# Designing a Nanobody Against an Hsp90 Activator-Like Protein

The target is the Activator of Hsp90 ATPase homologue 1/2-like C-terminal domain-containing protein from Streptomycetaceae.

Target sequence: MDTVTLERRIAARPETVFGFLDDREKWLSWMGADGSFSFEPGGSYRTRVTGQSVASGRFITVDPHRRVVFSWGWESGPLLVPPGSSTIEITLAPTPEGTLLRLIHSGLPSTEACEAHAESWQHYVDRLATRAEGGDPGPDPWLRDGPENGRDPSAG

Starting nanobody, numbered sequentially along the chain: DVQLVESGGGLVQAGGSLRLSCAASGFTFGDYVTYWGRQAPGKGREWVSGISANGETTAYASSVKGRFTISRDNAKNTLYLQMNNLKPEDTALYYCARGNGGRFGFAYWGQGTQVTVSS

The two are predicted to dock like this:
């Protein structure tokens, strides 16, 4: 089983950053188009993260301003990471400049899953940091429907 | 054309250090997540480390966390990997790669640079 660890320094207090992890509208301001969330241990969540991809799972730990742990998986898709099969832990440590966010995604079954989720979390954590610092990351290009798929340079 | 060209590999004794570079061209480098992977002889591909487009979020496989440091210089279109406290099990062909913009199953990668760690 492979684990991905991300770190990001955020110029905001842990209380401010955590507010984007325990409120539906604030969560959706950095990740996802729509969703339902019960932000409590044992509470379920389900969110449409991209135009076609739905993630779901359950919160395991909700420790205000410090830590949230939830299971994670995709309800369909090529990576075969079903709901409940992986775990995300986000910790927020205070720093003189704000917060050090650490994200650990564990239980990933393959190199391909690690690559995809590392890229995805780097994208979304950057958006979270921008929101928490009081900025606007703009529309998420990963939510867009349309012809961008036909112009993807990775197909070349 | 998208091109990624790695350099900086070589032979080093266990406990030593190397710094890898990856020169990128053919795309807007600062718009993409980039990462390092490696492949040891007779083994499958292993993801090693990634860095967000603006360089502020980094990610590491557990096997290298604390020993390797990824960085990028968007003005020079260059990705780096500082590898410290190298172990024989770090011996591999190291390649850099560009993320696929959120699409599964696609990546561009270079031909790689060999790192060999002797005991």

Every structure and outcome here is a model's prediction, and none has been tested by experiment.

## Mutant 1

Problem: Do A59->L, G101->W and Y108->R leave the target bound more firmly than our template, the starting nanobody, does?

Solution: No, far less firmly, the model predicts. In the template, A59 rests against target L6, the G101 backbone hydrogen-bonds to target E119 and W142, and Y108 is peripheral. The mutant cannot be placed reliably. Larger side chains may crowd positions 59 and 101, but we cannot single out one mutation. We keep the template.

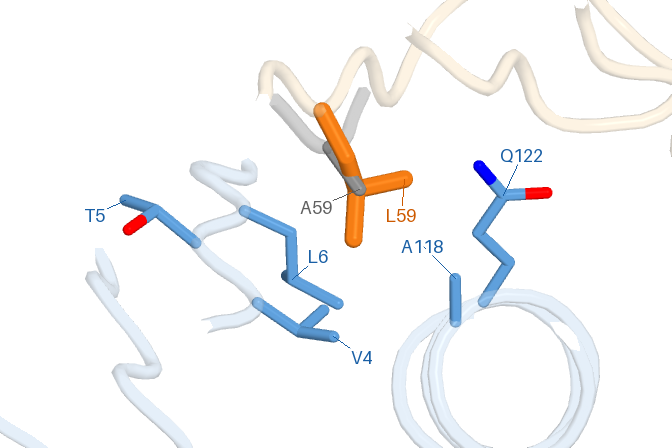
Binder A59->L near target L6, A118 and Q122, with the old side chain gray, the new one orange and target residues blue. These views use one predicted model apiece and draw its polar contacts as dashes; the text counts only contacts that most of the models share.

## Mutant 2

Problem: What is the expected effect of I51->H and T57->D on binding?

Solution: They are expected to diminish it greatly. Binder I51 only grazes target Q122, but T57 in CDR2 nestles among target L6, R8, Q122 and V125 and hydrogen-bonds to D126. No dependable complex emerges. Aspartate would plausibly repel target D126 while giving up threonine's methyl group.

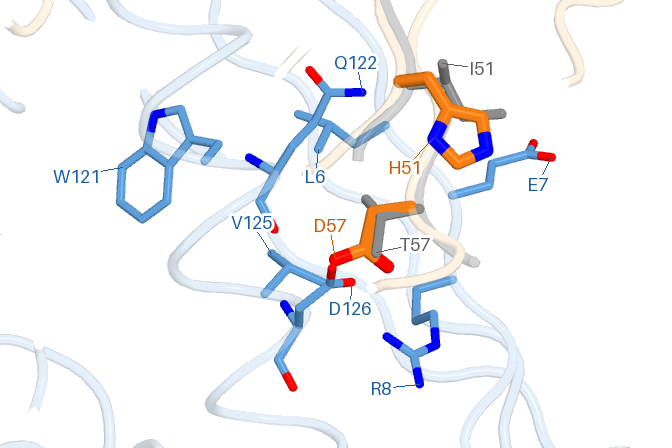
Binder T57->D and I51->H, laid onto the template's pose, near target L6, R8, Q122 and D126.

## Mutant 3

Problem: Do R103->E and F104->W undermine what the template already does well?

Solution: Yes, they plainly undermine predicted binding. In the template's CDR3, R103 lies against target D152, and F104 against target P78, L79 and A116. The mutant's placement is uncertain, so we can only infer that glutamate is unwelcome beside an aspartate, or that tryptophan is too large for that nonpolar patch.

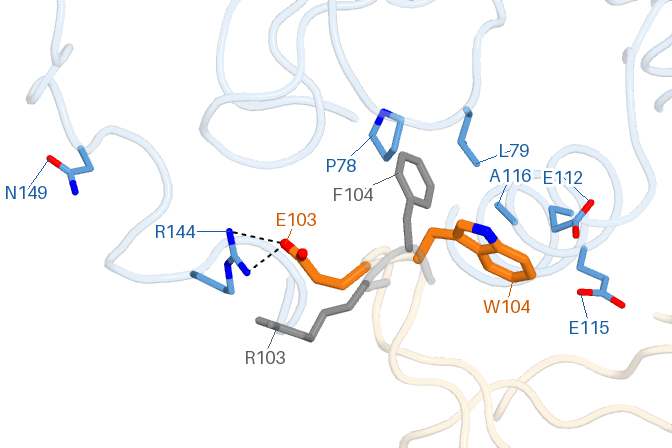
Binder F104->W and R103->E with target P78, L79, A116 and R144.

## Mutant 4

Problem: Is the mutant with Y32->K, S52->K and Y108->D predicted to improve on the template?

Solution: No, it is a large step backward, with no trustworthy binding geometry. Both binder tyrosines merely brush the target's tail around P153, whereas binder S52 hydrogen-bonds to target D126. Lysine might seem a natural partner for that acid, but it may be too long for a place where serine already reaches.

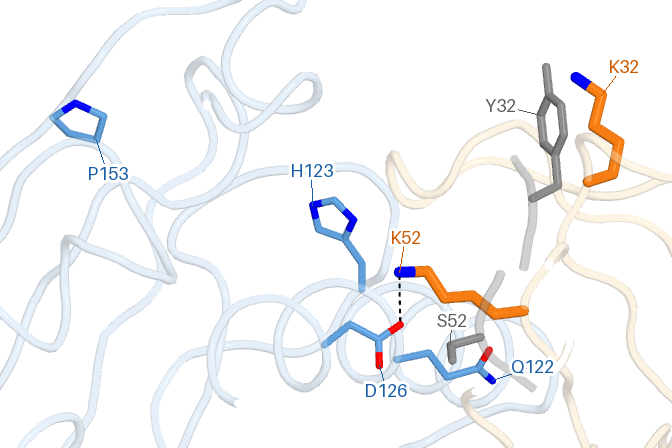
Binder S52->K and Y32->K with target Q122, H123, D126 and P153.

## Mutant 5

Problem: Would T57->I and R103->H give a firmer hold on the target?

Solution: No, the predicted hold is much weaker, and the model settles on no clear arrangement. Isoleucine keeps the branching of binder T57 but lacks a hydroxyl to offer target D126. Histidine at binder 103 is shorter than arginine and mostly neutral, so it may suit target D152 less well. Either could contribute.

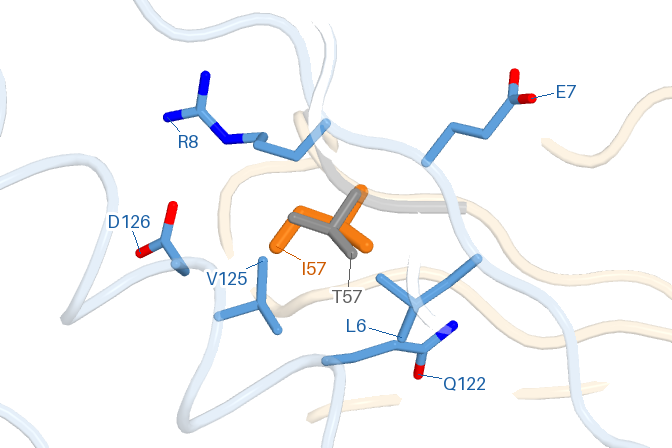
Binder T57->I among target L6, R8, Q122, V125 and D126.

## Mutant 6

Problem: In short, what should we expect V33->Y, N54->S and R103->P to do to binding?

Solution: They are expected to enhance it greatly, and this mutant becomes the template. In CDR1, Y33 keeps valine's contacts with target E119 and Q122 and adds A118 on the same helix. Binder P103 sits against target T50 and W142, replacing arginine's contact with D152. Binder 54 gives up a faint contact with target D126.

The nanobody shifts, losing the hydrogen bonds from its G50 and T57 backbones to target Q122, and from its S52 to target D126. The packing of the two new rings may outweigh those losses, and proline may also stiffen CDR3, but the credit belongs to the three mutations together.

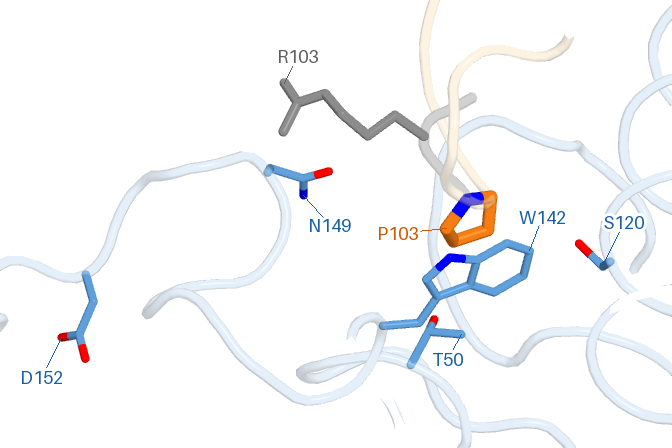
Binder R103->P with target T50, W142 and D152.

## Mutant 7

Problem: Do Y33->T, S52->Y and F104->L undermine the new template's strengths?

Solution: Yes, severely, according to the prediction. Binder Y33 and S52 both lean on target Q122, while F104 covers target P78 and L79. No convincing complex is found. Removing two aromatic rings probably costs packing, and adding one at position 52 may disturb the fit against the helix.

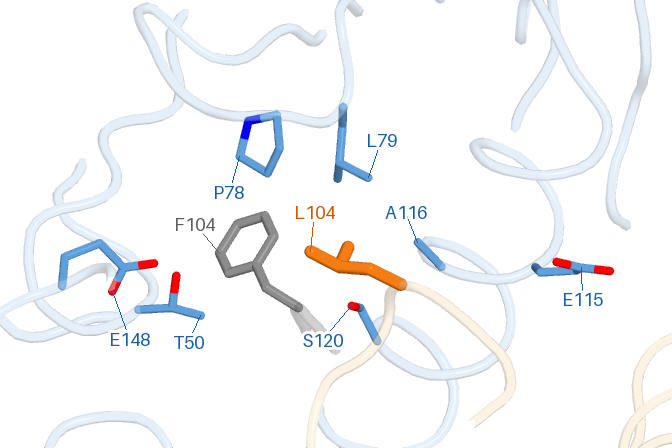
Binder F104->L, laid onto the template's pose, near target P78, L79 and A116.

## Mutant 8

Problem: Are G99->M, N100->P and G101->V predicted to be an improvement?

Solution: No, they are a major setback. Binder G99 skims target E119, the N100 and G101 backbones hydrogen-bond to it, and G101 also bonds to target W142. Proline has no backbone NH to donate, and replacing glycines limits how a loop can turn. That may be why the mutant cannot be positioned with confidence.

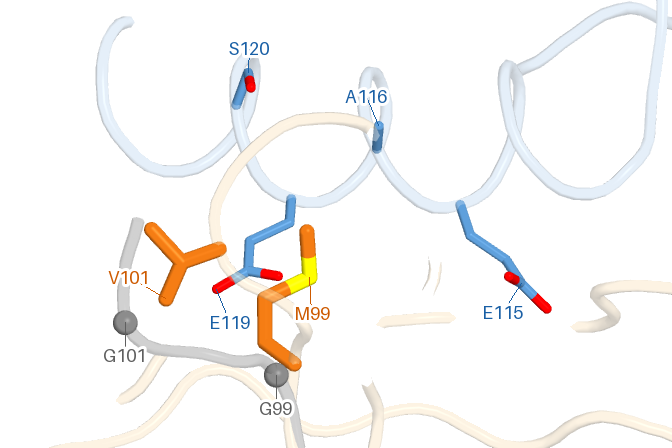
Binder G99->M and G101->V, laid onto the template's pose, near target E115, A116 and E119.

## Mutant 9

Problem: With Y33->V and E56->G, is the target held more firmly?

Solution: No, far less firmly in the model. Binder V33 still meets target E119 and Q122 but no longer reaches A118. Glycine at binder 56 loses both the packing and the salt bridge with target R8. Hydrogen bonds form from binder G50 to target Q122 and from binder S52 and S54 to target D126, yet they do not rescue the mutant. Side-chain packing may matter more here than extra hydrogen bonds.

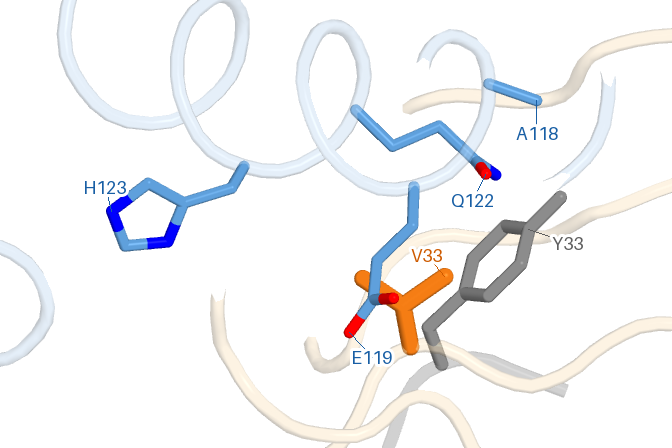
Binder Y33->V beside target A118, E119 and Q122.

## Mutant 10

Problem: What effect on binding is expected from T58->K and A59->E?

Solution: A sharp decline is expected, and the binding geometry is unresolved. In the template, the T58 and Y60 backbones pair with target E7 and T5 like neighbouring strands of a sheet. Between them, binder A59 faces target L6. Glutamate would put a charge against that leucine, which could disrupt the pairing, though lysine's share is unknown.

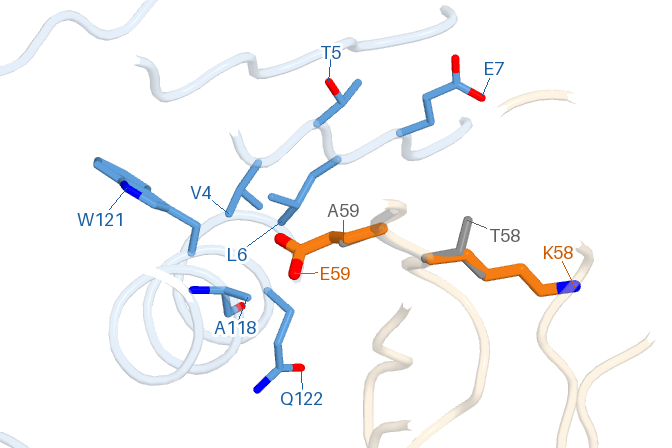
Binder A59->E and T58->K, laid onto the template's pose, along target T5, L6 and E7.

## Mutant 11

Problem: Do Y33->T, S54->N and P103->R undercut what the template does well?

Solution: Yes, predicted binding suffers badly, and no reliable complex forms. Binder S54 has no steady partner, but the mutations remove the Y33 ring from the target helix and the P103 ring from target T50 and W142. Notice that this is simply the starting nanobody with threonine in place of V33. That design does have a defined interface, which suggests that a small polar residue suits position 33 poorly.

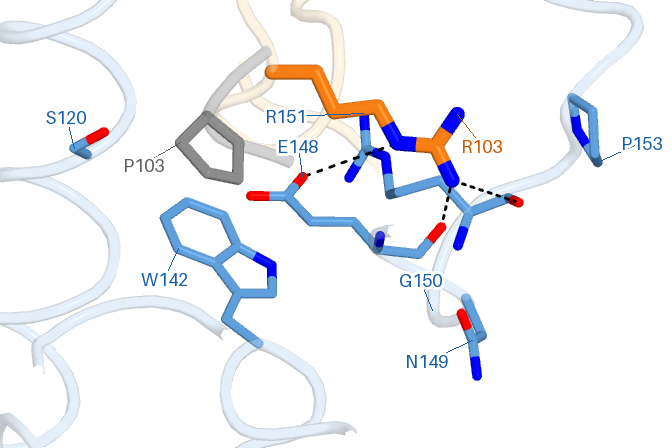
Binder P103->R with target S120, W142, E148 and N149.

## Mutant 12

Problem: Does the model rate Y33->H, S52->Y and G99->H as an improvement on the template?

Solution: No, it rates them a long step backward and finds no credible placement. Binder Y33, S52 and G99 all face the target helix around E119 and Q122. Histidine offers less nonpolar surface than tyrosine at 33, while rings at 52 and 99 may demand more room than the helix allows.

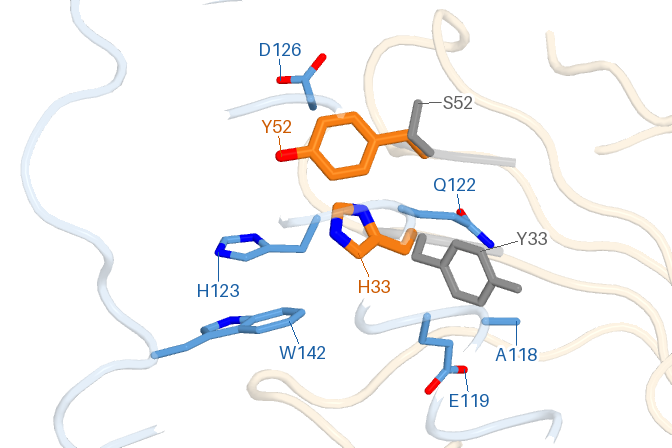
Binder Y33->H and S52->Y with target A118, E119, Q122 and H123.

## Mutant 13

Problem: Do Y33->T and G102->Y tighten the nanobody's grip?

Solution: No, the computed grip is far looser, and the orientation is uncertain. Threonine again removes the binder ring that covers target A118, E119 and Q122. Binder G102 has only glancing contact with target E119 and W142, but its flexibility may help CDR3 turn. We cannot separate the two effects.

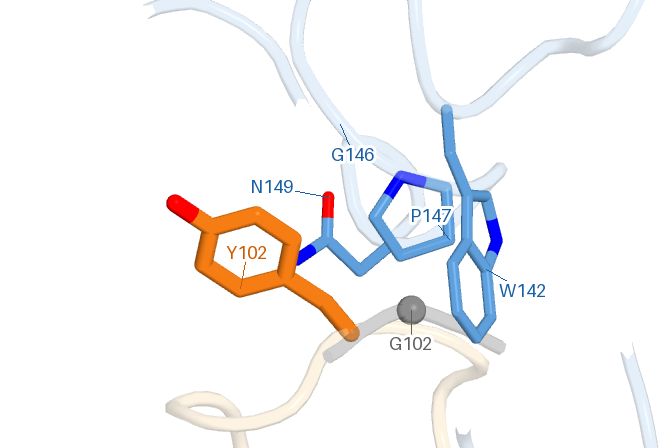
Binder G102->Y near target W142, P147 and N149.

## Mutant 14

Problem: How are A59->F and F104->R expected to affect binding?

Solution: They are expected to weaken it greatly, leaving no well-defined complex to inspect. Phenylalanine may be too bulky beside target L6, in keeping with the mutants carrying leucine or glutamate at binder 59. Arginine at binder 104 would bring a charge to the nonpolar target residues P78 and L79.

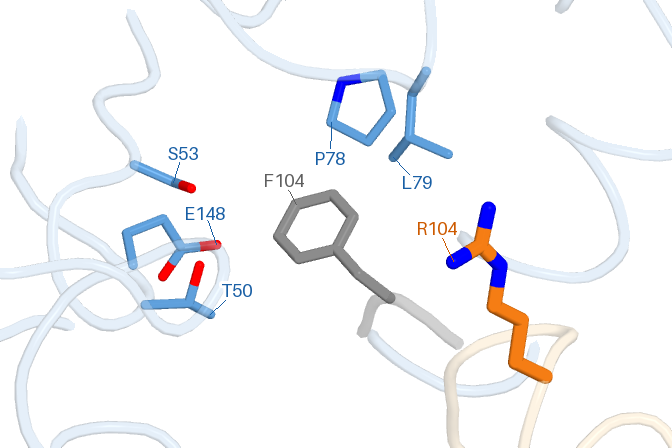
Binder F104->R, laid onto the template's pose, near target P78, L79 and E148.

## Mutant 15

Problem: Do Y32->N and E56->W undermine the template's hold on the target?

Solution: No, they build on it, with a clear predicted gain, and this mutant becomes the template. Binder 32 has no steady target contact before or after. Binder W56 gives up the salt bridge with target R8 but still lies against it. An indole can stack on arginine in a cation–π interaction, which may explain the gain, although an indirect effect of N32 remains possible. The gain comes even though binder Y33 loses touch with target A118, and binder F104 with target L79, so neither contact appears essential.

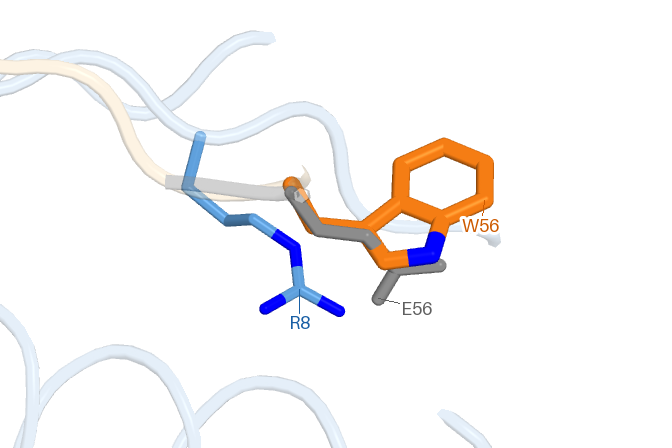
Binder E56->W beside target R8.

## Mutant 16

Problem: Is the mutant with S52->Y and P103->S predicted to surpass this template?

Solution: No, it falls far behind. Binder Y52 keeps contact with target Q122 and adds packing and a hydrogen bond with H123. The nanobody shifts, gaining hydrogen bonds from its Y33 and G50 to target Q122 and from its S54 to target D126. Binder S103, however, leaves target T50 and W142 and only grazes A116. Losing proline's packing, or moving to accommodate tyrosine, probably costs more than the new bonds return.

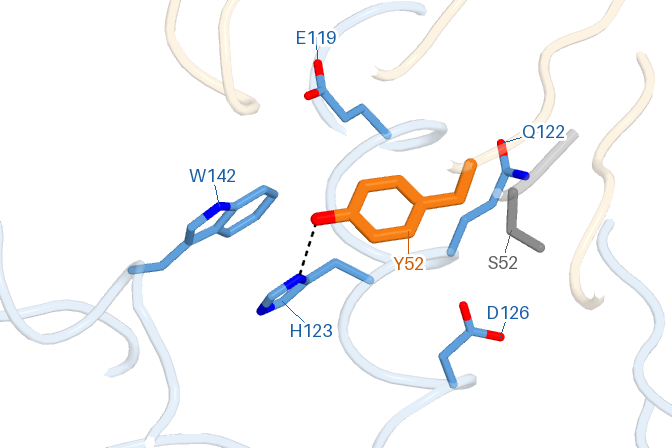
Binder S52->Y with target Q122, H123 and D126.

## What the target wants

The best design is mutant 15, predicted to bind far better than the start, with a confidently modelled interface. It carries Y32->N, V33->Y, N54->S, E56->W and R103->P.

Final sequence: DVQLVESGGGLVQAGGSLRLSCAASGFTFGDNYTYWGRQAPGKGREWVSGISASGWTTAYASSVKGRFTISRDNAKNTLYLQMNNLKPEDTALYYCARGNGGPFGFAYWGQGTQVTVSS

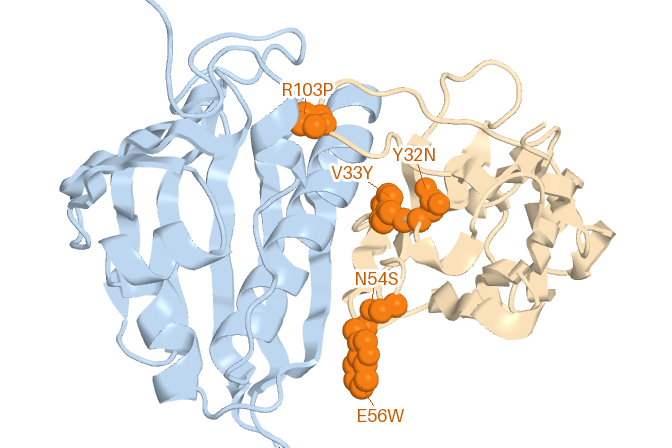
The final complex, with the target pale blue, the binder pale orange and side chains that differ from the start as orange spheres.

The predictions favor a binder that grips a target strand and helix together. Along the strand, the binder's T58, Y60 and S62 backbones pair with target E7, T5 and T3, and binder K65 forms a salt bridge with E7. Along the helix, binder R45 pairs with target E112 and E115, and the binder's Y35 and W47 rings rest on E115. Of these binder positions only 58 is varied, so the case for the rest lies in their modelled contacts.

Elsewhere, the predictions favor rings at particular places: tyrosine at binder 33 against target E119 and Q122, tryptophan at 56 against target R8, and proline at 103 against target T50 and W142. They favor compact residues where the chains come close: binder S52 by target Q122, T57 with its hydroxyl toward target D126, A59 against target L6, and a glycine-rich CDR3 whose backbone reaches target E119. Binder F104 is also best left alone.

They disfavor bulk at binder 52 and 59, threonine at 33, replacing T57 or the CDR3 glycines, and trading packing for extra hydrogen bonds. Because the mutations come in groups, each of these preferences remains an inference.